A tyrosine on a helix of the target, a hotdog fold thioesterase from Arcobacter, offered a broad aromatic ring for a binder to rest against. Around it lay hydrophobic side chains, a glutamate-rich helix and a lysine-rich loop.

The target sequence: MEIWKKKFTLEEINESSKNTATENLEIVITKLTENSLEGQMPVNEKTCQPKGILHGGASALMIETLGSFAGYLAAPINDGIVGIEINANHIAGVKKGNYVRGVATPLHIGKTTHVWEVKIYENDTNKLCCAGRITLAVIKEQI

The starting minibinder, 63 residues long: QPFLTMRMLKSLKEQIAEHIYDKAMKAWNANSSGKDKERLTAEYKRKMPRLEKMVARKARAIQ

Co-folded model of the target and the binder:
Amino acid sequence: MEIWKKKFTLEEINESSKNTATENLEIVITKLTENSLEGQMPVNEKTCQPKGILHGGASALMIETLGSFAGYLAAPINDGIVGIEINANHIAGVKKGNYVRGVATPLHIGKTTHVWEVKIYENDTNKLCCAGRITLAVIKEQI
Amino acid sequence: QPFLTMRMLKSLKEQIAEHIYDKAMKAWNANSSGKDKERLTAEYKRKMPRLEKMVARKARAIQ
Repeated sequence: MEIWKKKFTLEEINESSKNTATENLEIVITKLTENSLEGQMPVNEKTCQPKGILHGGASALMIETLGSFAGYLAAPINDGIVGIEINANHIAGVKKGNYVRGVATPLHIGKTTHVWEVKIYENDTNKLCCAGRITLAVIKEQI
Repeated sequence: QPFLTMRMLKSLKEQIAEHIYDKAMKAWNANSSGKDKERLTAEYKRKMPRLEKMVARKARAIQ
């Protein structure tokens, strides 16, 4: 039922974002369930495109971040992961001043590859604004 | 791949050691009869400090 092989607190996970692109966009991991990882990102001057709506690239970075962390936690305890492919379909805009919430869930947790789906919602309305996937390769004996 | 802080790395090393230890104990217990299990359990507990040290060394070397 629980898919996580590595155990870390949310505080430990978020501390690892210091001095990275994740911190620059203010992405924070907010929740782990038995089979999902959730994060949050503000729509602000750092994450907007010129017309004041969430930048598609910020959404893509969120997909990369949430999917990579979820895949890392689900990979065997001695193994790591590396990103192979990411895709994103941008469905609706989100205006500056709001937050988005991303939810990573597994489509496939395999011996050599993972596929994670990340859906991004506007936090207040639960409107789907982006849906994407990340494919990860499992790197054996990283630790 | 996510960056591991020093705190996370220490925690992960401990988790790896516990995982290897648990697998060894489960495999050992699965191969023991009731009375032999009690005897072999005592033997494993006596060897446990050495096993844990070996597992911790392996975890450190992977860094």

Every structure and every verdict on binding here was computed, not measured.

In the starting model, the binder's opening loop laid Gln1, Pro2 and Leu4 against that tyrosine, Tyr72, and its first helix continued the interface from Arg7 to His19. Each new design made swaps in the parent, meaning the best binder so far, and was set aside unless it did better.

The first design changed glutamine 1 to lysine and arginine 7 to asparagine, and computed binding went down. Gln1 had touched the target's Tyr72, while Arg7 had formed a salt bridge with its Glu12. Short, neutral asparagine cannot form that bridge, a plausible cost, though the variant could not be placed reliably on the target.

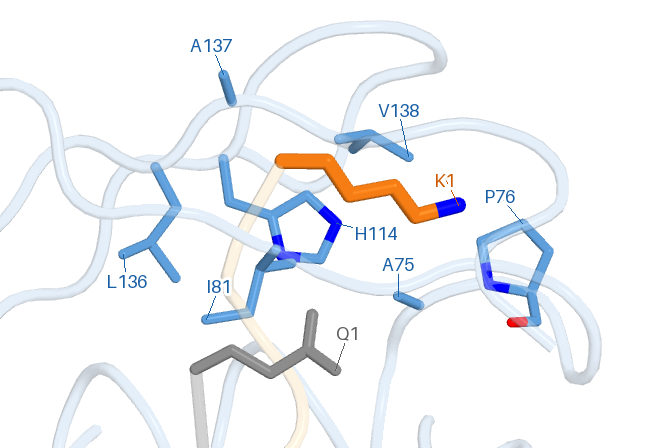
Glutamine 1 to lysine, overlaid on the parent's pose, with the old side chain gray, the new one orange and target residues including Pro76, Ile81 and Val138 blue. Each close-up shows one of several predicted models, with close polar atoms joined by dashes; the text goes by what most predictions agree on, which may be fewer bonds.

Swapping methionine 8 to histidine and leucine 12 to phenylalanine gave a design that underperformed in silico. Both original residues had reached from the first helix to the target's Phe8. The new pose was uncertain, but a polar ring and a bulky one may have fitted that hydrophobic spot poorly.

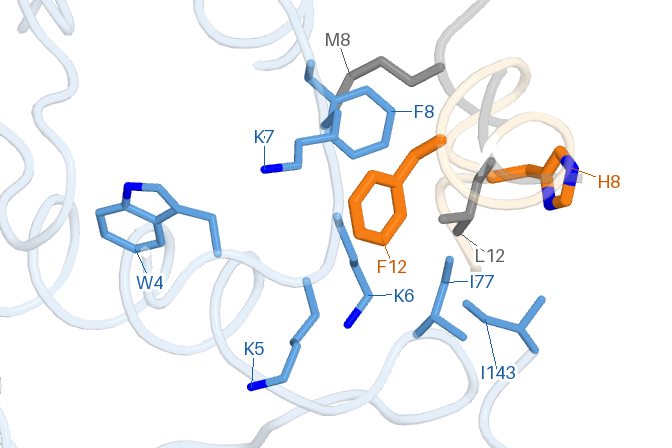
Methionine 8 to histidine and leucine 12 to phenylalanine, overlaid on the parent's pose near target Lys6, Phe8 and Ile143.

With leucine 12 to alanine and glutamine 63 to asparagine, computed binding fell. The binder's Leu12 had nestled against target Lys6, Phe8 and Ile143, whereas its terminal Gln63 had no lasting partner. Lost hydrophobic packing at position 12 seemed the likelier cause, with no dependable model to confirm it.

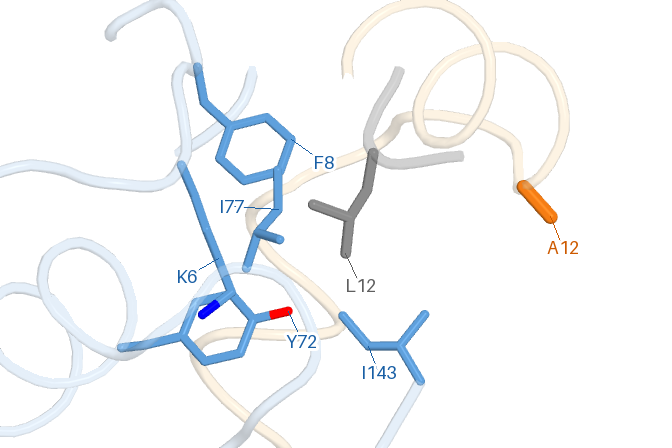
Leucine 12 to alanine, superimposed on the parent's pose beside target Lys6, Phe8 and Ile143.

Next came glutamine 1 to phenylalanine and methionine 8 to glutamate, which lowered computed binding. Gln1 had lain against target Tyr72, and Met8 against target Phe8 and Glu12. No trustworthy pose emerged, but a glutamate at position 8 would have put a negative charge beside a nonpolar ring and another acid, probably a poor match for both.

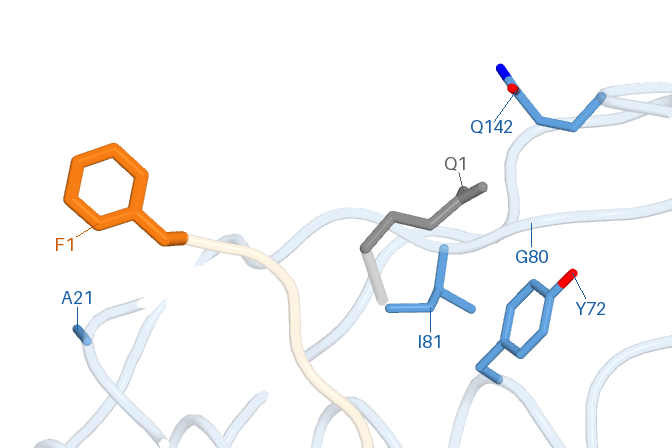
Glutamine 1 to phenylalanine, overlaid on the parent's pose near target Tyr72, Gly80 and Ile81.

A design pairing glutamine 1 to tyrosine with glutamine 15 to isoleucine underperformed the parent in silico. Gln1 had met target Tyr72, and Gln15, in the first helix, had hydrogen-bonded to the backbone of target Lys7. Isoleucine's side chain cannot make that bond, which may have mattered, although the variant's placement was unresolved.

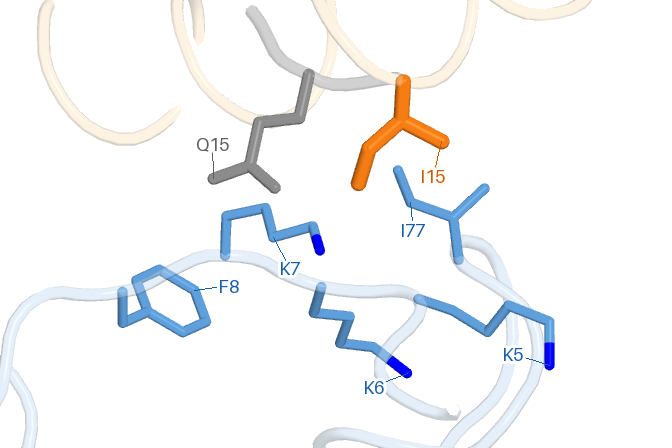
Glutamine 15 to isoleucine, superimposed on the parent's pose near target Lys7, Phe8 and Ile77.

Changing glutamate 14 to lysine and glutamate 18 to lysine sent computed binding up sharply, and this design became the parent. Neither position, both in the first helix, held a steady contact before or after. Elsewhere, the binder's Lys58 gained a hydrogen bond to the backbone of target Ile143. Trading two acids for two bases may have improved long-range attraction to the target's glutamates, but local contacts did not explain the gain.

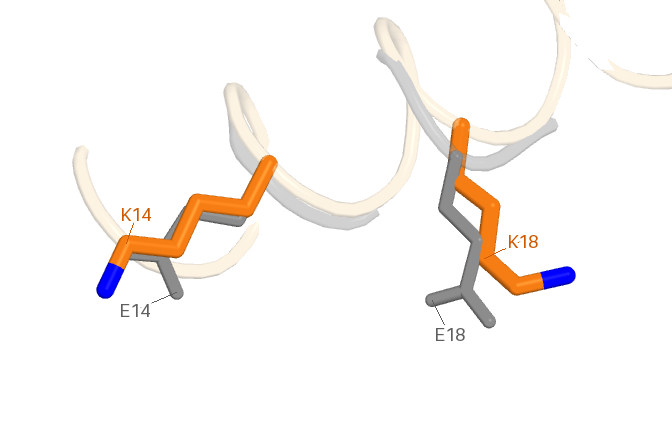
Glutamate 14 to lysine and glutamate 18 to lysine, with no target residue near enough to draw.

After swaps of proline 2 to glutamine and histidine 19 to leucine, computed binding dropped steeply. In the parent, Pro2 sat against target Ser68, Phe69, Tyr72 and Ile81, and His19 against target Ile77. Proline's compact, rigid ring plausibly suited that largely hydrophobic patch better than a flexible amide. The variant's pose was unreliable, however, and either swap could have contributed.

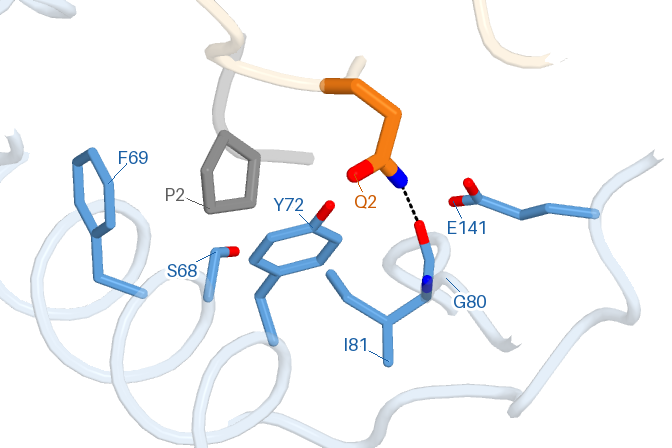
Proline 2 to glutamine, with target Ser68, Phe69, Tyr72 and Ile81.

The design carrying methionine 8 to leucine and methionine 54 to lysine underperformed by a wide margin in silico. Met8 had covered target Phe8 and Glu12, while Met54, in the second helix, had leaned on target Glu141 and Ile143. Branched leucine may have lacked methionine's reach, and lysine may have been too polar beside Ile143. No firm model was available to check either idea.

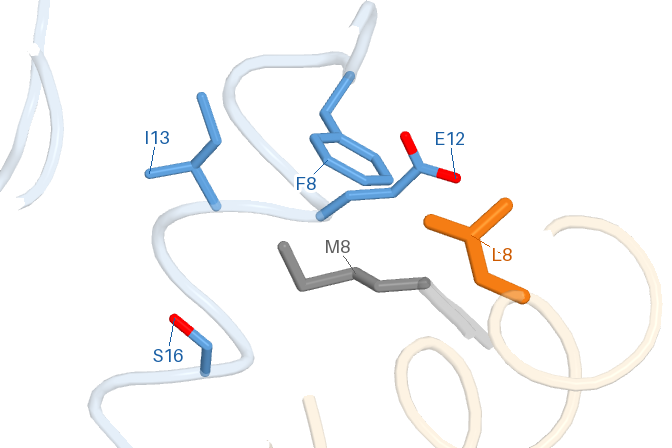
Methionine 8 to leucine, overlaid on the parent's pose near target Phe8, Glu12, Ile13 and Ser16.

Leucine 12 to lysine, together with arginine 50 to methionine, took computed binding far down. Leu12 had contacted target Lys6, Phe8 and Ile143, and Arg50, in the second helix, had formed a salt bridge with target Glu141. Although the new arrangement was uncertain, adding charge at a hydrophobic contact and removing it from an ion pair were both plausible costs.

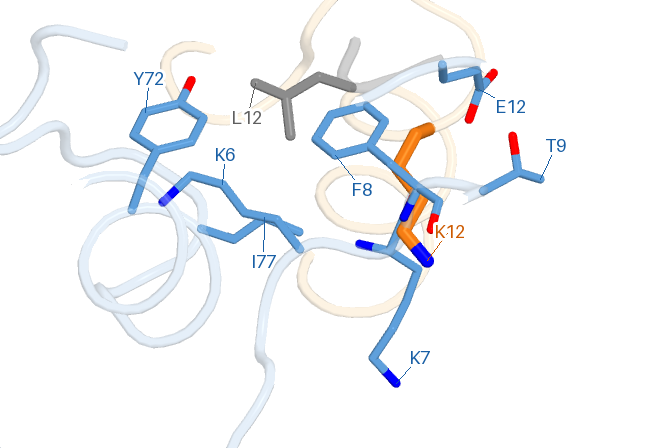
Leucine 12 to lysine, superimposed on the parent's pose near target Lys6, Lys7 and Phe8.

With alanine 24 to phenylalanine and proline 49 to glutamate, the design outperformed the parent in silico and took its place. Neither position engaged the target consistently before or after, but the interface shifted. The binder's Ser11 reached target Phe8, Arg50 reached Ile143, and Arg57 formed a salt bridge with Glu141, while Leu12 and Lys58 let go of Ile143. Removing a proline may have regularized the second helix, or the phenylalanine may have steadied the first.

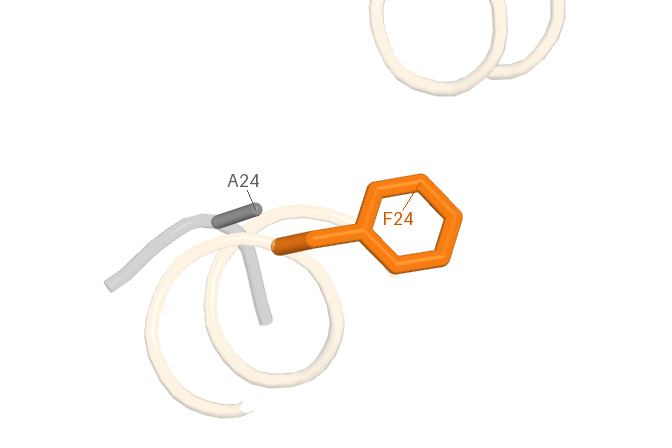
Alanine 24 to phenylalanine, with no target residue close enough to show.

Swapping glutamine 1 to glutamate and phenylalanine 3 to threonine left computed binding about level, and the parent stayed. Gln1 had by now rested on target Ile81 and hydrogen-bonded to its backbone, whereas glutamate only grazed Tyr72, Gly80, Ile81 and Val82. Position 3 brushed target Ser16 with either side chain. Neither that hydrogen bond nor the aromatic ring appeared essential.

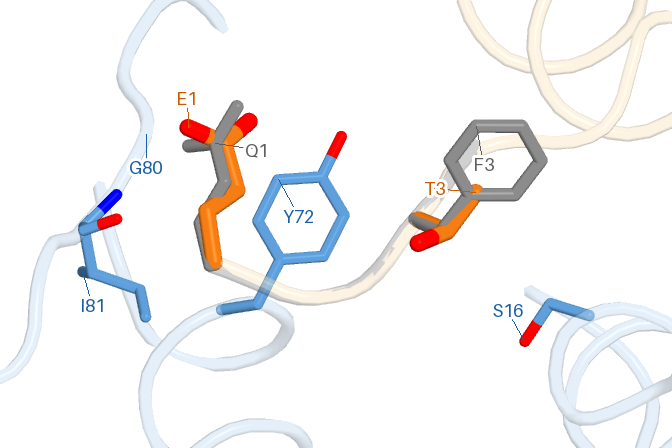
Glutamine 1 to glutamate and phenylalanine 3 to threonine, with target Ser16, Tyr72, Gly80 and Ile81.

When the swaps were arginine 7 to glutamate and leucine 12 to isoleucine, computed binding went down. Arg7 had formed salt bridges with target Glu11, Glu12 and Glu15, and glutamate kept no stable contact. Isoleucine preserved leucine's contacts with target Lys6 and Phe8, so charge reversal beside the acidic helix was the likelier cause. A new salt bridge from the binder's Lys58 to target Glu141 did not make up the difference.

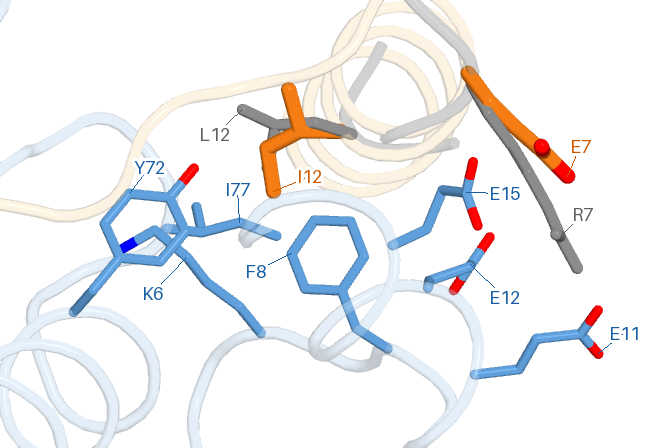
Arginine 7 to glutamate and leucine 12 to isoleucine, with target Lys6, Phe8, Glu11, Glu12 and Glu15.

A design combining leucine 4 to phenylalanine with isoleucine 16 to phenylalanine greatly underperformed in silico. Position 4 stayed on target Tyr72, and position 16, in the first helix, spread from target Ile77 to Asn78 and Ile143 as well. The contacts alone did not account for the loss, though the larger rings may have crowded the interface.

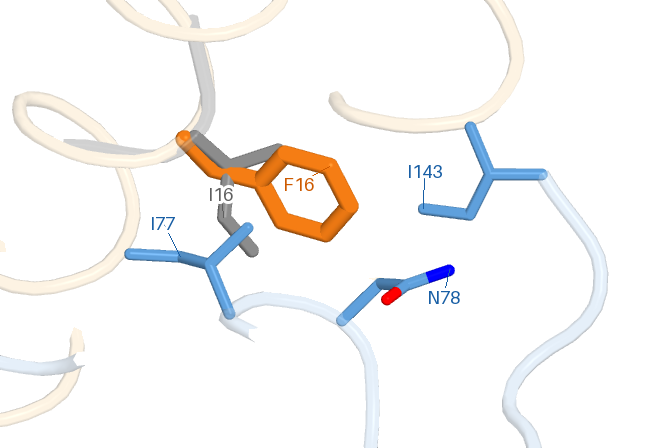
Isoleucine 16 to phenylalanine, with target Ile77, Asn78 and Ile143.

Glutamine 15 to valine and arginine 57 to lysine brought a large fall in computed binding. Valine gave up the backbone hydrogen bond to target Lys7 and touched Ile77 instead. Lysine, despite its positive charge, did not keep Arg57's salt bridge to target Glu141. The binder's Leu12 picked up Ile77, while Leu4, Thr5 and Ser11 lost target Tyr72, Glu15 and Phe8, respectively, suggesting that the binder had slipped without those polar anchors.

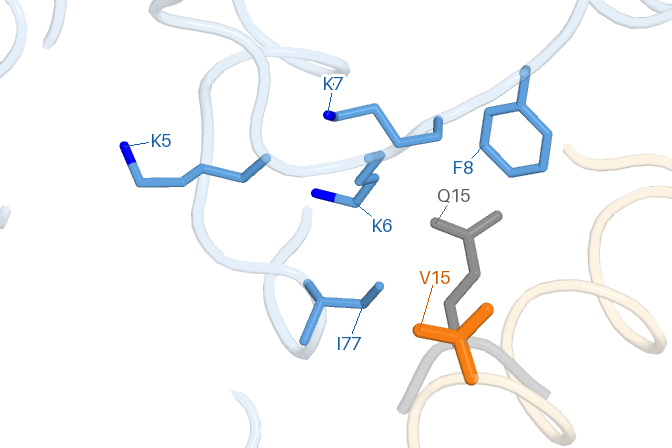
Glutamine 15 to valine, with target Lys5, Lys6, Lys7, Phe8 and Ile77.

The next design changed proline 2 to leucine and isoleucine 16 to methionine, and it underperformed in silico. Leucine retained target Ser68, Phe69 and Tyr72 but lost Ile81, while methionine left target Ile77 for Asn78 and Ile143. The binder's Arg7 and Leu12 added packing on Glu11 and Ile77, respectively. Since both swaps were nonpolar, shape seemed to matter at one or both positions.

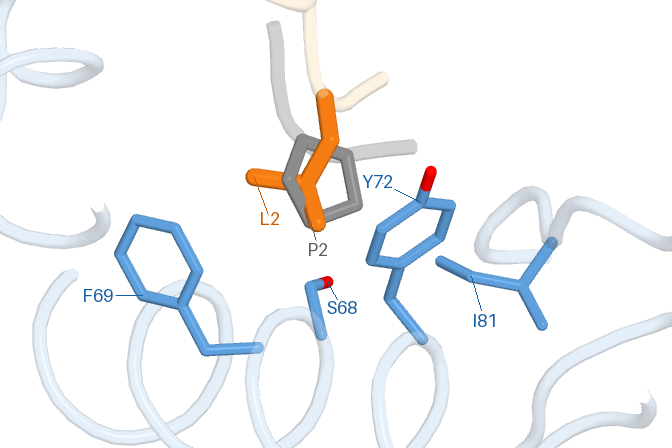
Proline 2 to leucine, with target Ser68, Phe69, Tyr72 and Ile81.

With isoleucine 16 to threonine and lysine 47 to methionine, computed binding went down sharply. Threonine traded packing on target Ile77 for a hydrogen bond to Asn78, while position 47, in the second helix, stayed on target Ile143. The binder's Gln15 gained Ile77 and Lys58 bridged to Glu141, but Leu4 and Thr5 came away from Tyr72 and Glu15. The polar swap at position 16 may have drawn the binder out of its seat.

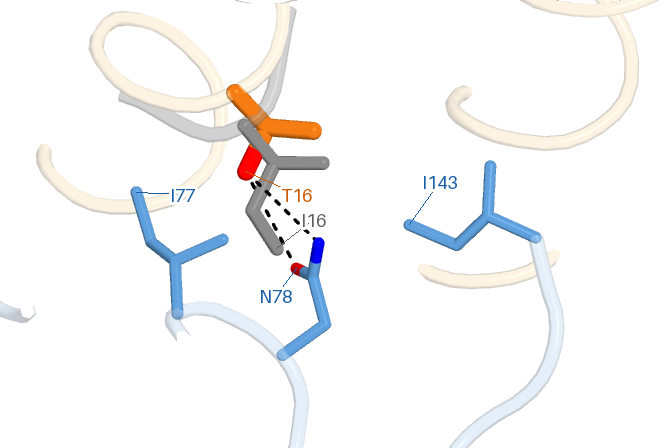
Isoleucine 16 to threonine, with target Ile77, Asn78 and Ile143.

Tryptophan 28 to tyrosine and serine 32 to alanine produced a design that roughly matched the parent in silico and was not kept. Position 28, in the first helix, and position 32, in the following loop, had no lasting target partner in either version, consistent with the lack of change.

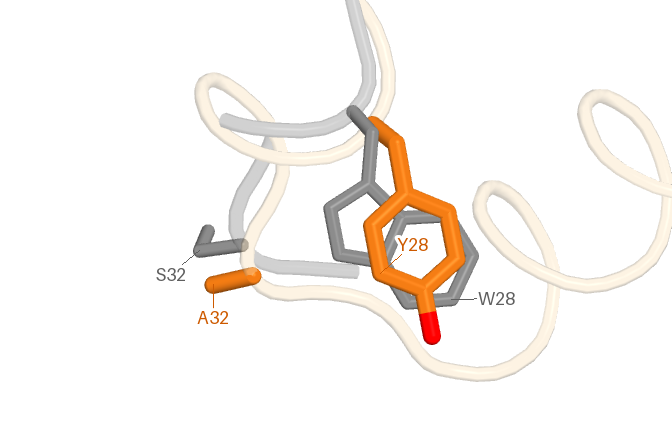
Tryptophan 28 to tyrosine and serine 32 to alanine, with no target residue within drawing range.

A design with glutamine 1 to lysine and isoleucine 16 to tyrosine underperformed heavily in silico. Lysine still touched target Ile81 but lost the hydrogen bond to its backbone. Tyrosine kept target Ile77 and added packing and a hydrogen bond with Asn78. The binder's Leu12 regained Ile143, yet Arg50 lost that residue and Arg57 lost its bridge to Glu141. A large ring at position 16 may have displaced the second helix, although the lysine could have shared the blame.

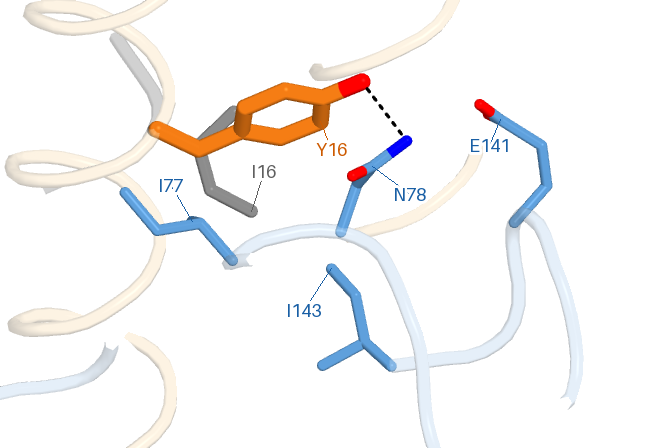
Isoleucine 16 to tyrosine, with target Ile77, Asn78, Glu141 and Ile143.

The best design overall carried four swaps: glutamate 14 to lysine, glutamate 18 to lysine, alanine 24 to phenylalanine and proline 49 to glutamate. It far outperformed the starting binder in silico, and its interface was predicted with confidence.

Its sequence: QPFLTMRMLKSLKKQIAKHIYDKFMKAWNANSSGKDKERLTAEYKRKMERLEKMVARKARAIQ

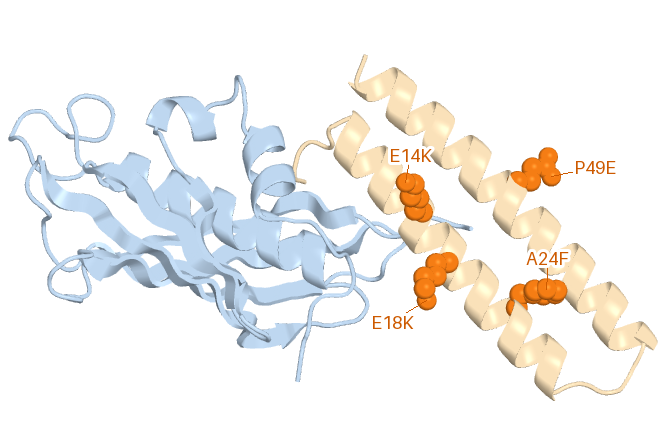
The whole final complex, with the target pale blue, the binder pale orange and the side chains that differ from the start as orange spheres.

Against this target, the predictions favored nonpolar side chains of closely fitting shape: the binder's Pro2 and Leu4 around target Tyr72, Met8 and Leu12 on Phe8, Ile16 on Ile77, and Leu51 and Met54 on Ile143. They also favored polar anchors, with Arg7 facing the target's Glu11, Glu12 and Glu15, Gln15 bonding to the backbone of Lys7, and Arg57 pairing with Glu141. Because swaps came in pairs, each single-position preference remained an inference.

The predictions disfavored designs that removed the positive charge at position 7, made position 15 hydrophobic, or replaced the residues at positions 2, 8, 12 or 16, even with similar side chains or ones that added contacts. The gains in computed binding came from keeping the contact residues and changing those outside the interface: lysines for glutamates on the first helix, and a larger hydrophobic residue there together with the removal of a proline from the second.